Interviewer: The target is a bacterial MmcQ/YjbR family DNA-binding protein: MERAAEPAERFRRLCLALPEAYEQETWGSATYRVRGRIFAMQGGEARAVTVTCKSPPGVRDAMVQEDPGRFYVPPYVGPKGWIGVRLSSAVDWAELADLIEWSYRATAPKRVAARLDGAGR

The starting nanobody, numbered sequentially along its chain, is: QVQLQESGGGLVQAGSSLRLACAATGSITSSYDRGWYRQAPGKQRGMVAIITSDGETYYADSVKGRFTISRDNAKNTVYLQMNSLKPEDTATYYCHAIRLDDDALSFDVEEYWGQGTQVTVSS

In silico complex, binder last:
């Protein structure tokens, strides 16, 4: 793991490991979808890789307040309850995986998301 | 048939201004959110500015305070006023239209892109 592009690829693999998840370009960037609905996406300008996903109520503002260097309120989707995560420095991958999974469970049909529970999590 | 057509790009010196325009036709109505994205060679396409159907505006941090998006619904045209241009603003600028369902990010998305207009800012 040796370059700035590697965090984006790791994020991609985390998203695609979820049941029926697939990648589709929207807004000129990778979005990750289940049954047509977006649960995570990549963003940011050329030198600052970011990712966004849905956030549990109240959690985003707390995370941004506690660590504004890693978390932020993205434009456009932020008012809709999404959290932005900067991947330009040290990434807590367990924390990010938890955020992605929550967003996925809030997005996927319950029977599809239940496959995470049956897979021996 | 062309759905979105950009104009106004060009070569300018740093510190100059440009105004881009994006005319829409056909099924792209005033109910669409409209925006500008840009892509430099070897980079991902990134959001520059969005204006929603309700008139709310959003900007990338790198352009906030320098760029202004506006729309003229009578002409079905969206503008990007770009002031205090910098060499790092050099890119192909694409206009964009999207209509989201009642949950902005959940499902049936009608998305359109223009072909792009080049903006080059020399030092």
């Amino acid at each position: 793991m040796e370059r700035a592009a590697e965090p984006a690829e790791r994020f991609r693999r985390l998203c695609l490991a979820l049941p029926e998840a697939y990648e589709q370009e929207t807004w000129g960037s990778a979005t990750y979808r289940v049954r047509g609905r977006i649960f995570a996406m990549q963003g940011g300008e050329a030198r600052a890789v970011t990712v966004t996903c849905k956030s549990p109520p109240g959690v985003r503002d707390a995370m941004v307040q506690e660590d504004p260097g890693r978390f932020y309120v993205p434009p456009y989707v932020g008012p809709k309850g999404w959290i932005g995560v900067r991947l330009s420095s040290a990434v807590d991958w367990a924390e990010l995986a938890d955020l992605i999974e929550w967003s996925y469970r809030a997005t996927a049909p319950k029977r599809v998301a239940a496959r995470l529970d049956g897979a021996g999590r | 048939q062309v759905q979105l057509q950009e104009s106004g790009g060009g070569l300018v010196q740093a510190g100059s201004s440009l105004r881009l325009a994006c005319a829409a036709t056909g099924s792209i109505t005033s109910s669409y959110d409209r925006g500008w994205y840009r892509q430099a060679p070897g980079k991902q396409r990134g959001m520059v500015a969005i204006i929603t159907s309700d008139g709310e505006t959003y900007y990338a941090d790198s352009v906030k305070g320098r760029f202004t998006i506006s729309r003229d619904n009578a002409k079905n045209t969206v503008y990007l006023q770009m002031n205090s241009l910098k060499p790092e603003d050099t890119a192909t600028y694409y206009c964009h239209a999207i209509r989201l369902d009642d949950d902005a990010l959940s499902f049936d998305v009608e998305e359109y892109w223009g072909q792009g207009t080049q903006v080059t800012v020399s030092s």

Designer: All structures and binding outcomes here are computed predictions, not laboratory measurements.

Interviewer: The first trial makes the binder edits Tyr58→Asp, Phe107→Tyr and Glu111→Gly. Tyr58 rests against target Pro75, Tyr76 and Pro79, and Phe107 grazes target Arg33, Gly36 and Arg37. Glu111 touches target Thr26 and hydrogen-bonds to the target's Trp27 backbone. What is expected?

Designer: Binding is likely impaired in the model, so the starting design stays. The variant cannot be placed reliably on the target, and no single edit can be blamed.

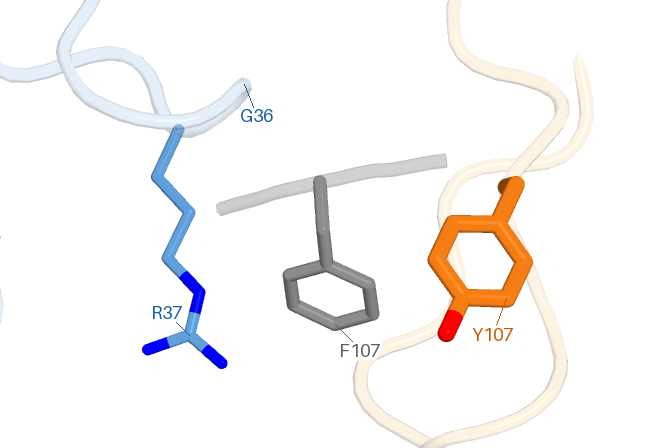
Phe107→Tyr near target Gly36 and Arg37, with the old side chain gray, the new one orange and target residues blue. These views use one predicted model apiece and draw its polar contacts as dashes; the description keeps to bonds found in a majority of the models.

Interviewer: Asp33→Ser changes a CDR1 residue that touches and hydrogen-bonds to target Tyr76. Stronger or weaker?

Designer: Far weaker, by prediction, with no dependable bound structure. Serine is shorter and uncharged, and probably cannot replace the carboxylate as a partner for that tyrosine.

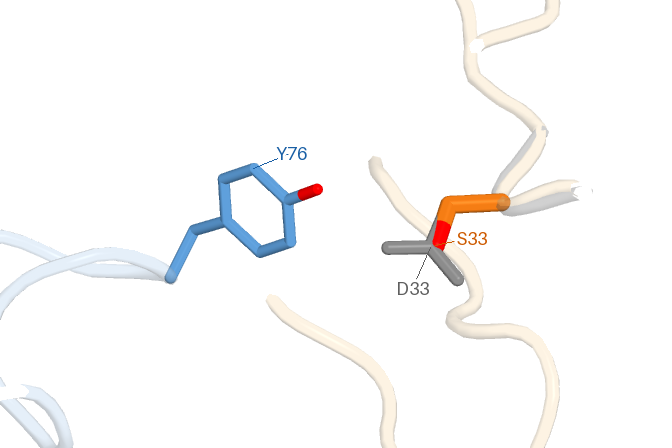
Asp33→Ser beside target Tyr76.

Interviewer: Glu111→Tyr replaces the CDR3 contact with target Thr26 and the Trp27 backbone. Would this variant be preferred?

Designer: No, the starting design is predicted to bind better. The new contacts are uncertain, but a bulky ring may be unable to reproduce glutamate's hydrogen bond.

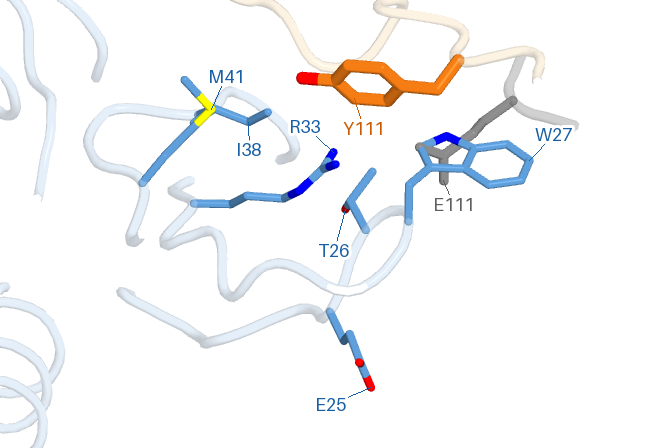
Glu111→Tyr near target Glu25, Thr26 and Trp27.

Interviewer: Take Ile50→Lys, Tyr58→Leu and Tyr59→Ile in CDR2. Ile50 touches target Tyr76, Tyr58 covers that residue and nearby prolines, and Tyr59 brushes target Pro75. Does the modelled complex tighten or loosen?

Designer: It loosens greatly, leaving no clear binding arrangement. Adding charge and removing rings beside this largely nonpolar patch could both hurt.

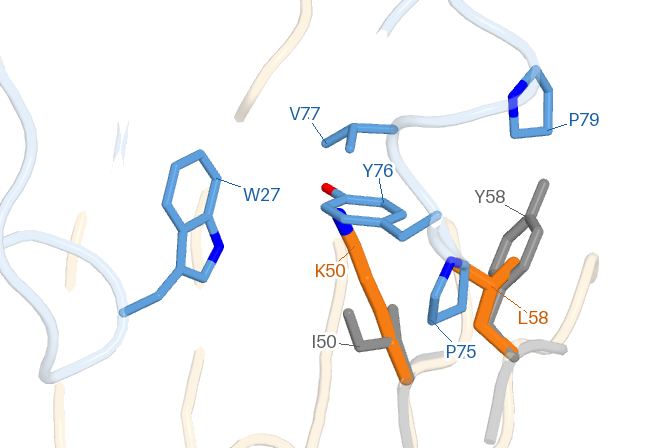
Tyr58→Leu and Ile50→Lys with target Trp27, Pro75, Tyr76 and Pro79.

Interviewer: The next trial makes Ala104→Tyr, Phe107→Asp and Glu111→Leu in CDR3. Binder Ala104 grazes target Lys80, Phe107 skims target Arg33, Gly36 and Arg37, and Glu111 touches target Thr26 and bonds to the Trp27 backbone. Would this be a gain or a loss?

Designer: A predicted loss, with no trustworthy placement. Every variant lacking binder Glu111 has fared worse, which suggests its hydrogen bond matters, though the other edits may contribute here.

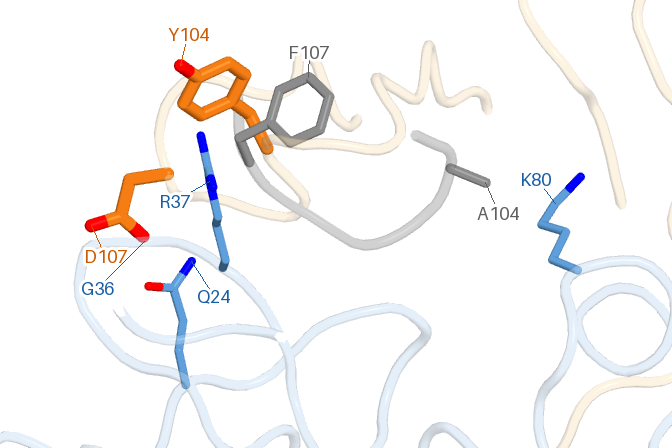
Phe107→Asp and Ala104→Tyr near target Gly36, Arg37 and Lys80.

Interviewer: Tyr58→Ser alone replaces the binder's ring against target Pro75, Tyr76 and Pro79. Does this strengthen or weaken the complex?

Designer: It greatly weakens the predicted complex, so the starting design remains the best design so far. The binder's position is unresolved. Prolines and tyrosines pack well against aromatic faces, and serine probably offers too little surface.

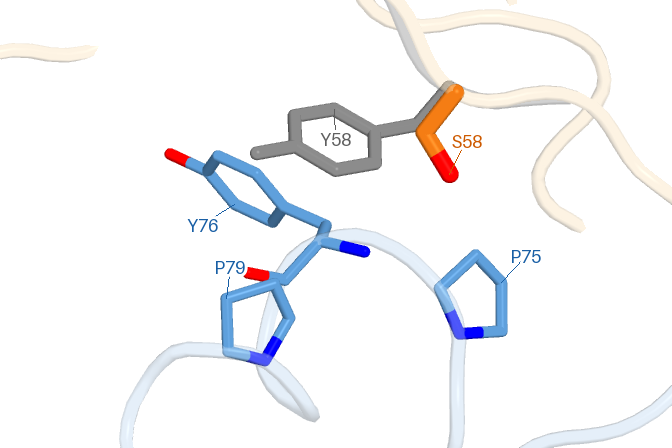
Tyr58→Ser beside target Pro75, Tyr76 and Pro79.

Interviewer: Phe107→Met changes the binder's light contact with target Arg33, Gly36 and Arg37. What is expected?

Designer: Predicted binding is comparable, and the edit is not kept. Methionine only skims target Gly36 and Arg37, so one marginal contact seems to replace another.

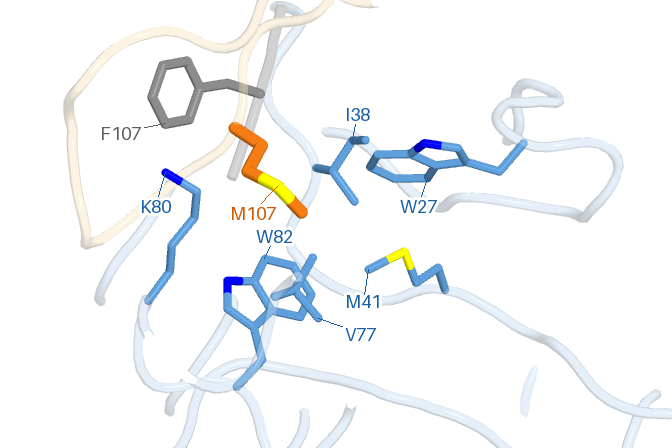
Phe107→Met with target Trp27, Ile38, Val77 and Trp82.

Interviewer: Tyr58→Trp enlarges the binder's ring against target Pro75, Tyr76 and Pro79. Stronger or weaker?

Designer: Stronger in the prediction, making this the best design so far. Tryptophan meets the same residues, and its broader face may cover them more fully.

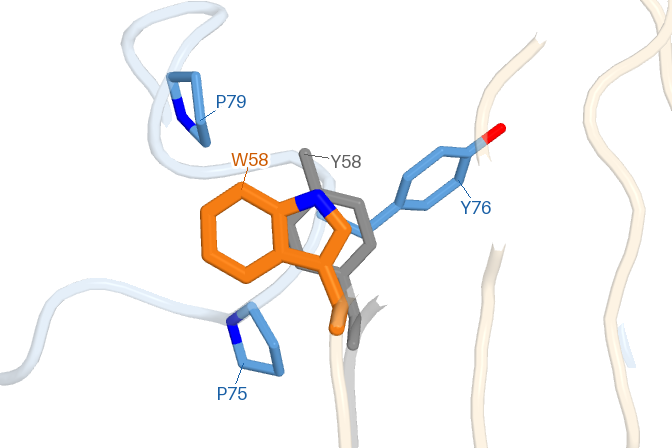
Tyr58→Trp beside target Pro75, Tyr76 and Pro79.

Interviewer: Next come Trp58→Tyr, Leu105→Lys and Ser106→Gly. Binder Trp58 covers that proline patch. Leu105 nestles against target Trp27, Ile38 and Trp82, pairing backbones with Ile38, and Ser106 brushes target Gly36. Would this variant be preferred?

Designer: No, the best design so far is predicted to bind better. Tyr58 keeps the patch, but Lys105 moves to a backbone hydrogen bond with target Thr107, and Gly106 makes only glancing contacts. Binder Phe107 takes over the pairing with target Ile38. Lost nonpolar packing may be the cost.

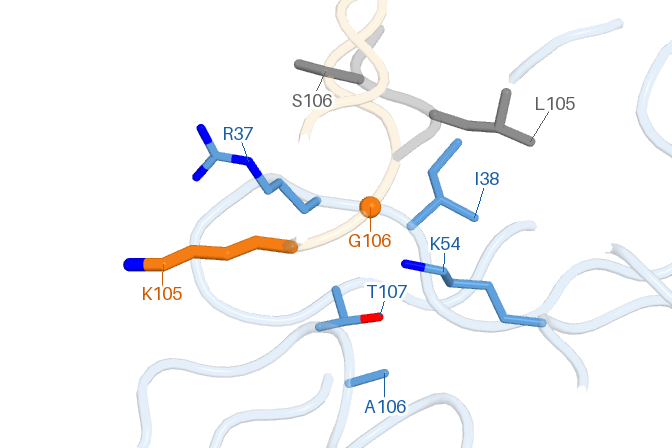
Leu105→Lys and Ser106→Gly near target Arg37, Ile38 and Thr107.

Interviewer: Val109→Thr edits a CDR3 residue with no consistent target contact. Does the modelled complex tighten or loosen?

Designer: It loosens, so the edit is dropped. Threonine finds no consistent partner either, and the contacts do not explain the result.

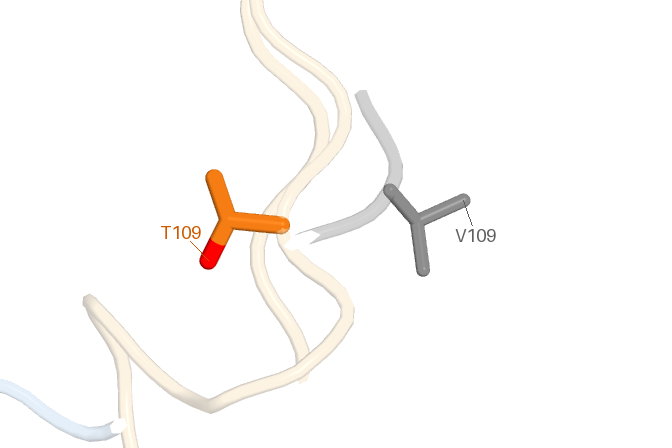
Val109→Thr, with no target residue close enough to draw.

Interviewer: Would Leu100→Phe, where CDR3 leans on target Tyr76, be a gain or a loss?

Designer: A large predicted loss, without a reliable bound structure. The larger, rigid ring may not fit the space leucine occupies.

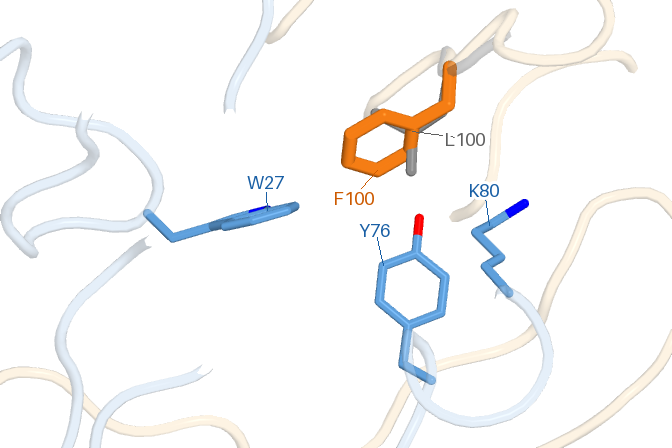
Leu100→Phe with target Trp27, Tyr76 and Lys80.

Interviewer: Consider Trp58→Tyr, Ser106→Gly and Val109→Thr. Binder Trp58 covers the proline patch, Ser106 grazes target Gly36, and Val109 has no regular partner. Does this strengthen or weaken the complex?

Designer: It does neither in the model, and is not kept. Tyr58 retains only target Tyr76, while Gly106 gains a backbone hydrogen bond to target Arg37. Thr109 touches target Arg33 and Ile38 and makes backbone hydrogen bonds with target Arg33 and Gly36. Gains and losses may cancel.

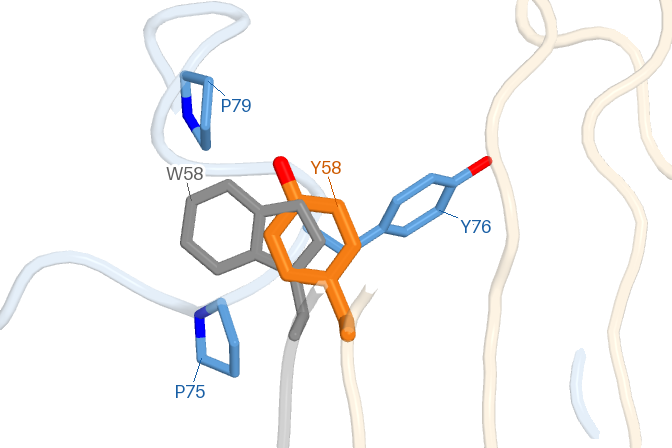
Trp58→Tyr beside target Pro75, Tyr76 and Pro79.

Interviewer: Now Leu105→Lys, Ser106→Gly and Val109→Thr come together. Of these binder residues, only Leu105 has substantial contacts, with target Trp27, Ile38 and Trp82. What is expected?

Designer: Binding is predicted to improve, and all three edits carry forward. The binder shifts: Thr109 again engages target Arg33, Gly36 and Ile38, Gly106 brushes target Arg37, and Lys105 has no settled partner. Binder Asp101 reaches target Arg37 and the Ile38 backbone, Leu100 reaches target Lys80, and framework Met47 leaves target Pro75. Since Val109→Thr alone fares worse, the benefit seems to depend on the combination rearranging CDR3.

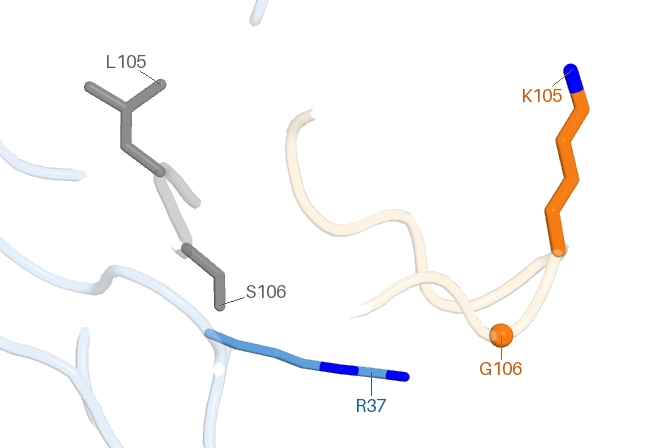
Leu105→Lys and Ser106→Gly near target Arg37.

Interviewer: What about Ile50→Leu, Ile98→Arg and Asp108→Gly? Binder Ile50 touches target Tyr76, Ile98 touches target Trp27, and Asp108 meets target Gly36 and forms a salt bridge with target Arg37. Tighter or looser?

Designer: The modelled complex is far looser, with no credible placement. Putting charge against the tryptophan and removing a salt bridge are both plausible causes, but neither is isolated.

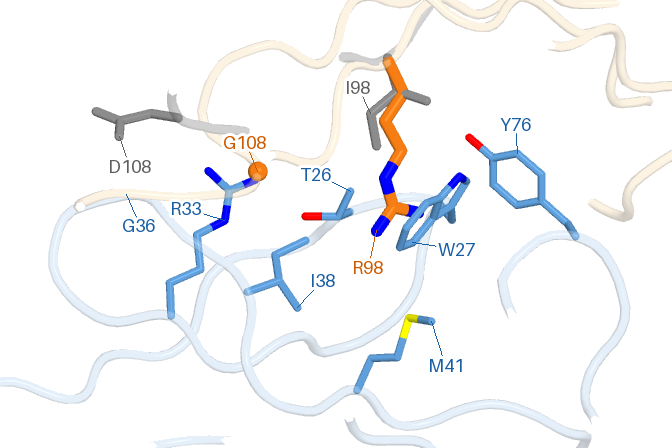
Ile98→Arg and Asp108→Gly with target Trp27, Arg33 and Gly36.

Interviewer: Ala104→Gly trims a CDR3 residue that has no lasting target contact. A gain or a loss?

Designer: A large predicted gain, and it is kept. Gly104 merely grazes target Lys54, but binder Asp102 forms a salt bridge with that lysine, and Lys105 settles against target Arg37. Binder Asp101 trades its earlier contacts for a backbone hydrogen bond to that arginine, and Leu100 leaves target Lys80. Glycine's flexibility probably lets the loop position its neighbors better.

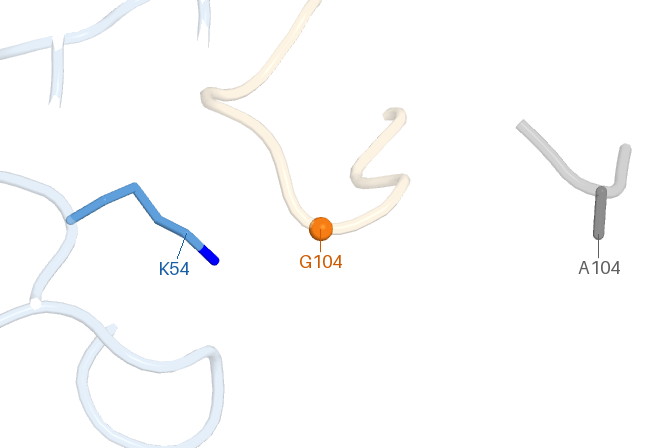
Ala104→Gly near target Lys54.

Interviewer: Take Trp58→Tyr, Arg99→Tyr and Asp103→Gln. Binder Trp58 covers target Pro75, Tyr76 and Pro79, Arg99 has no stable target contact, and Asp103 skims target Arg37. Does this strengthen or weaken the complex?

Designer: It strengthens the predicted complex, giving a new best design so far. Gln103 lies against target Arg37 and hydrogen-bonds to it, Tyr58 gives up target Pro79, and Tyr99 finds no regular partner. The glutamine bond is a plausible contributor, but no trial separates these edits.

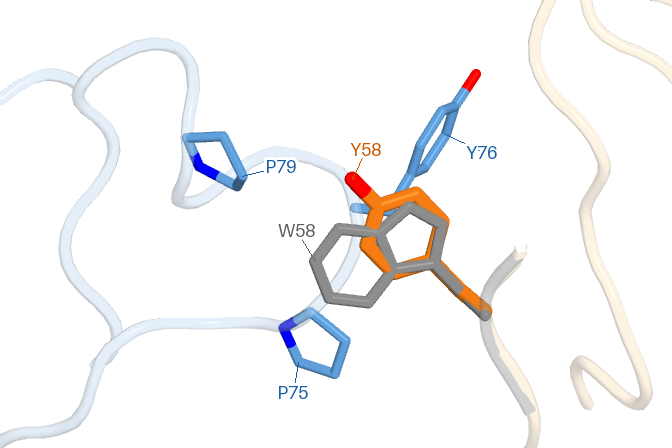
Trp58→Tyr with target Pro75, Tyr76 and Pro79.

Interviewer: Next are Ile98→Val, Phe107→Leu and Asp108→Glu. Binder Ile98 touches target Trp27. Phe107 now sits among target Trp27, Val77, Lys80 and Trp82, pairing backbones with target Ile38. Asp108 forms a salt bridge with target Arg33 and touches target Arg37. Would this variant be preferred?

Designer: No, the best design so far is expected to bind better. Val98 keeps its partner, and Glu108 moves the salt bridge to target Arg37. Leu107 preserves the backbone pairing but packs only against target Ile38 and Trp82. The smaller nonpolar side chains may fill the site less well.

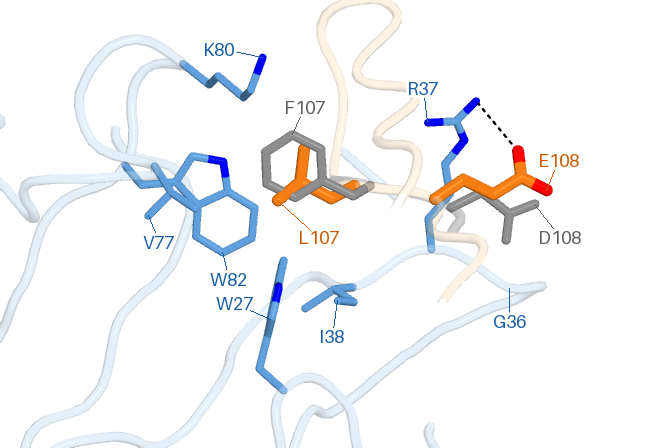
Phe107→Leu and Asp108→Glu with target Trp27, Arg37, Ile38 and Trp82.

Interviewer: Consider Gly104→Val, Lys105→Trp and Phe107→Leu. Binder Gly104 grazes target Lys54, Lys105 brushes target Arg37, Lys54, Ala106 and Thr107, and Phe107 occupies the site just described. Stronger or weaker?

Designer: Far weaker, by prediction. Val104 makes a backbone hydrogen bond to target Lys54, Trp105 touches target Thr107, and Leu107 keeps its backbone pairing but packs only against target Trp82. Binder Asp102 gains a salt bridge to target Lys80, while binder Asp101 and Gly106 lose their bonds to target Arg37. A stiffer loop and the missing phenyl ring may both matter.

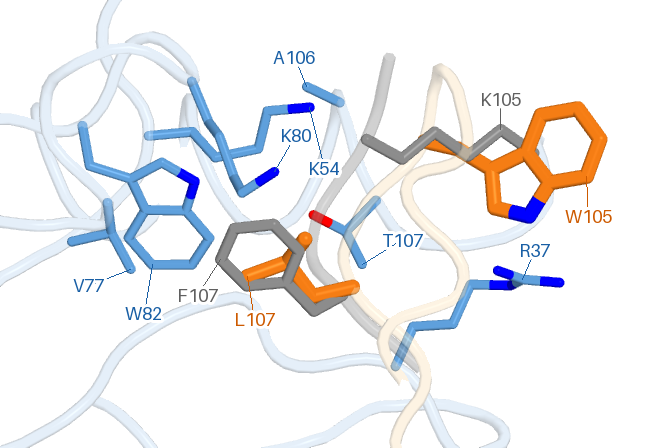
Phe107→Leu and Lys105→Trp with target Arg37, Trp82 and Thr107.

Interviewer: Which design is best overall?

Designer: The one carrying Arg99→Tyr, Asp103→Gln, Ala104→Gly, Leu105→Lys, Ser106→Gly and Val109→Thr. It has a confidently modelled interface and is predicted to bind far better than the start: QVQLQESGGGLVQAGSSLRLACAATGSITSSYDRGWYRQAPGKQRGMVAIITSDGETYYADSVKGRFTISRDNAKNTVYLQMNSLKPEDTATYYCHAIYLDDQGKGFDTEEYWGQGTQVTVSS

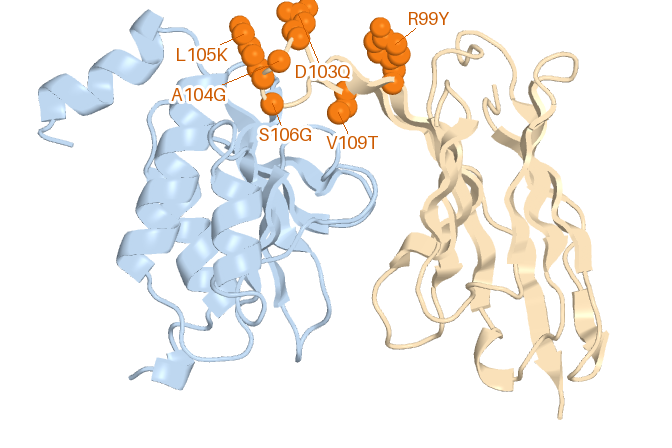
The final complex, with the target pale blue, the binder pale orange and side chains that differ from the start as orange spheres.

Interviewer: What does this target want from a binder?

Designer: The predictions favor enclosing target Tyr76 and Trp27. Around Tyr76, the binder supplies hydrogen-bonding Asp33, Ile50, Thr52 and an aromatic residue at 58. Around Trp27, it supplies Tyr37, His96, Ile98, Leu100, Phe107 and Trp113, with Glu111 bonding to the target backbone.

They also favor a flexible CDR3, with glycine at 104, whose acidic and polar Asp101, Gln103, Asp108 and Thr109 meet target Arg33 and Arg37. They disfavor serine at binder position 33 or 58, phenylalanine at 100 and replacing Glu111. On the less certain evidence of combined edits, they also disfavor positive charge at 50 or 98 and shrinking Phe107 once it sits against the target's tryptophans.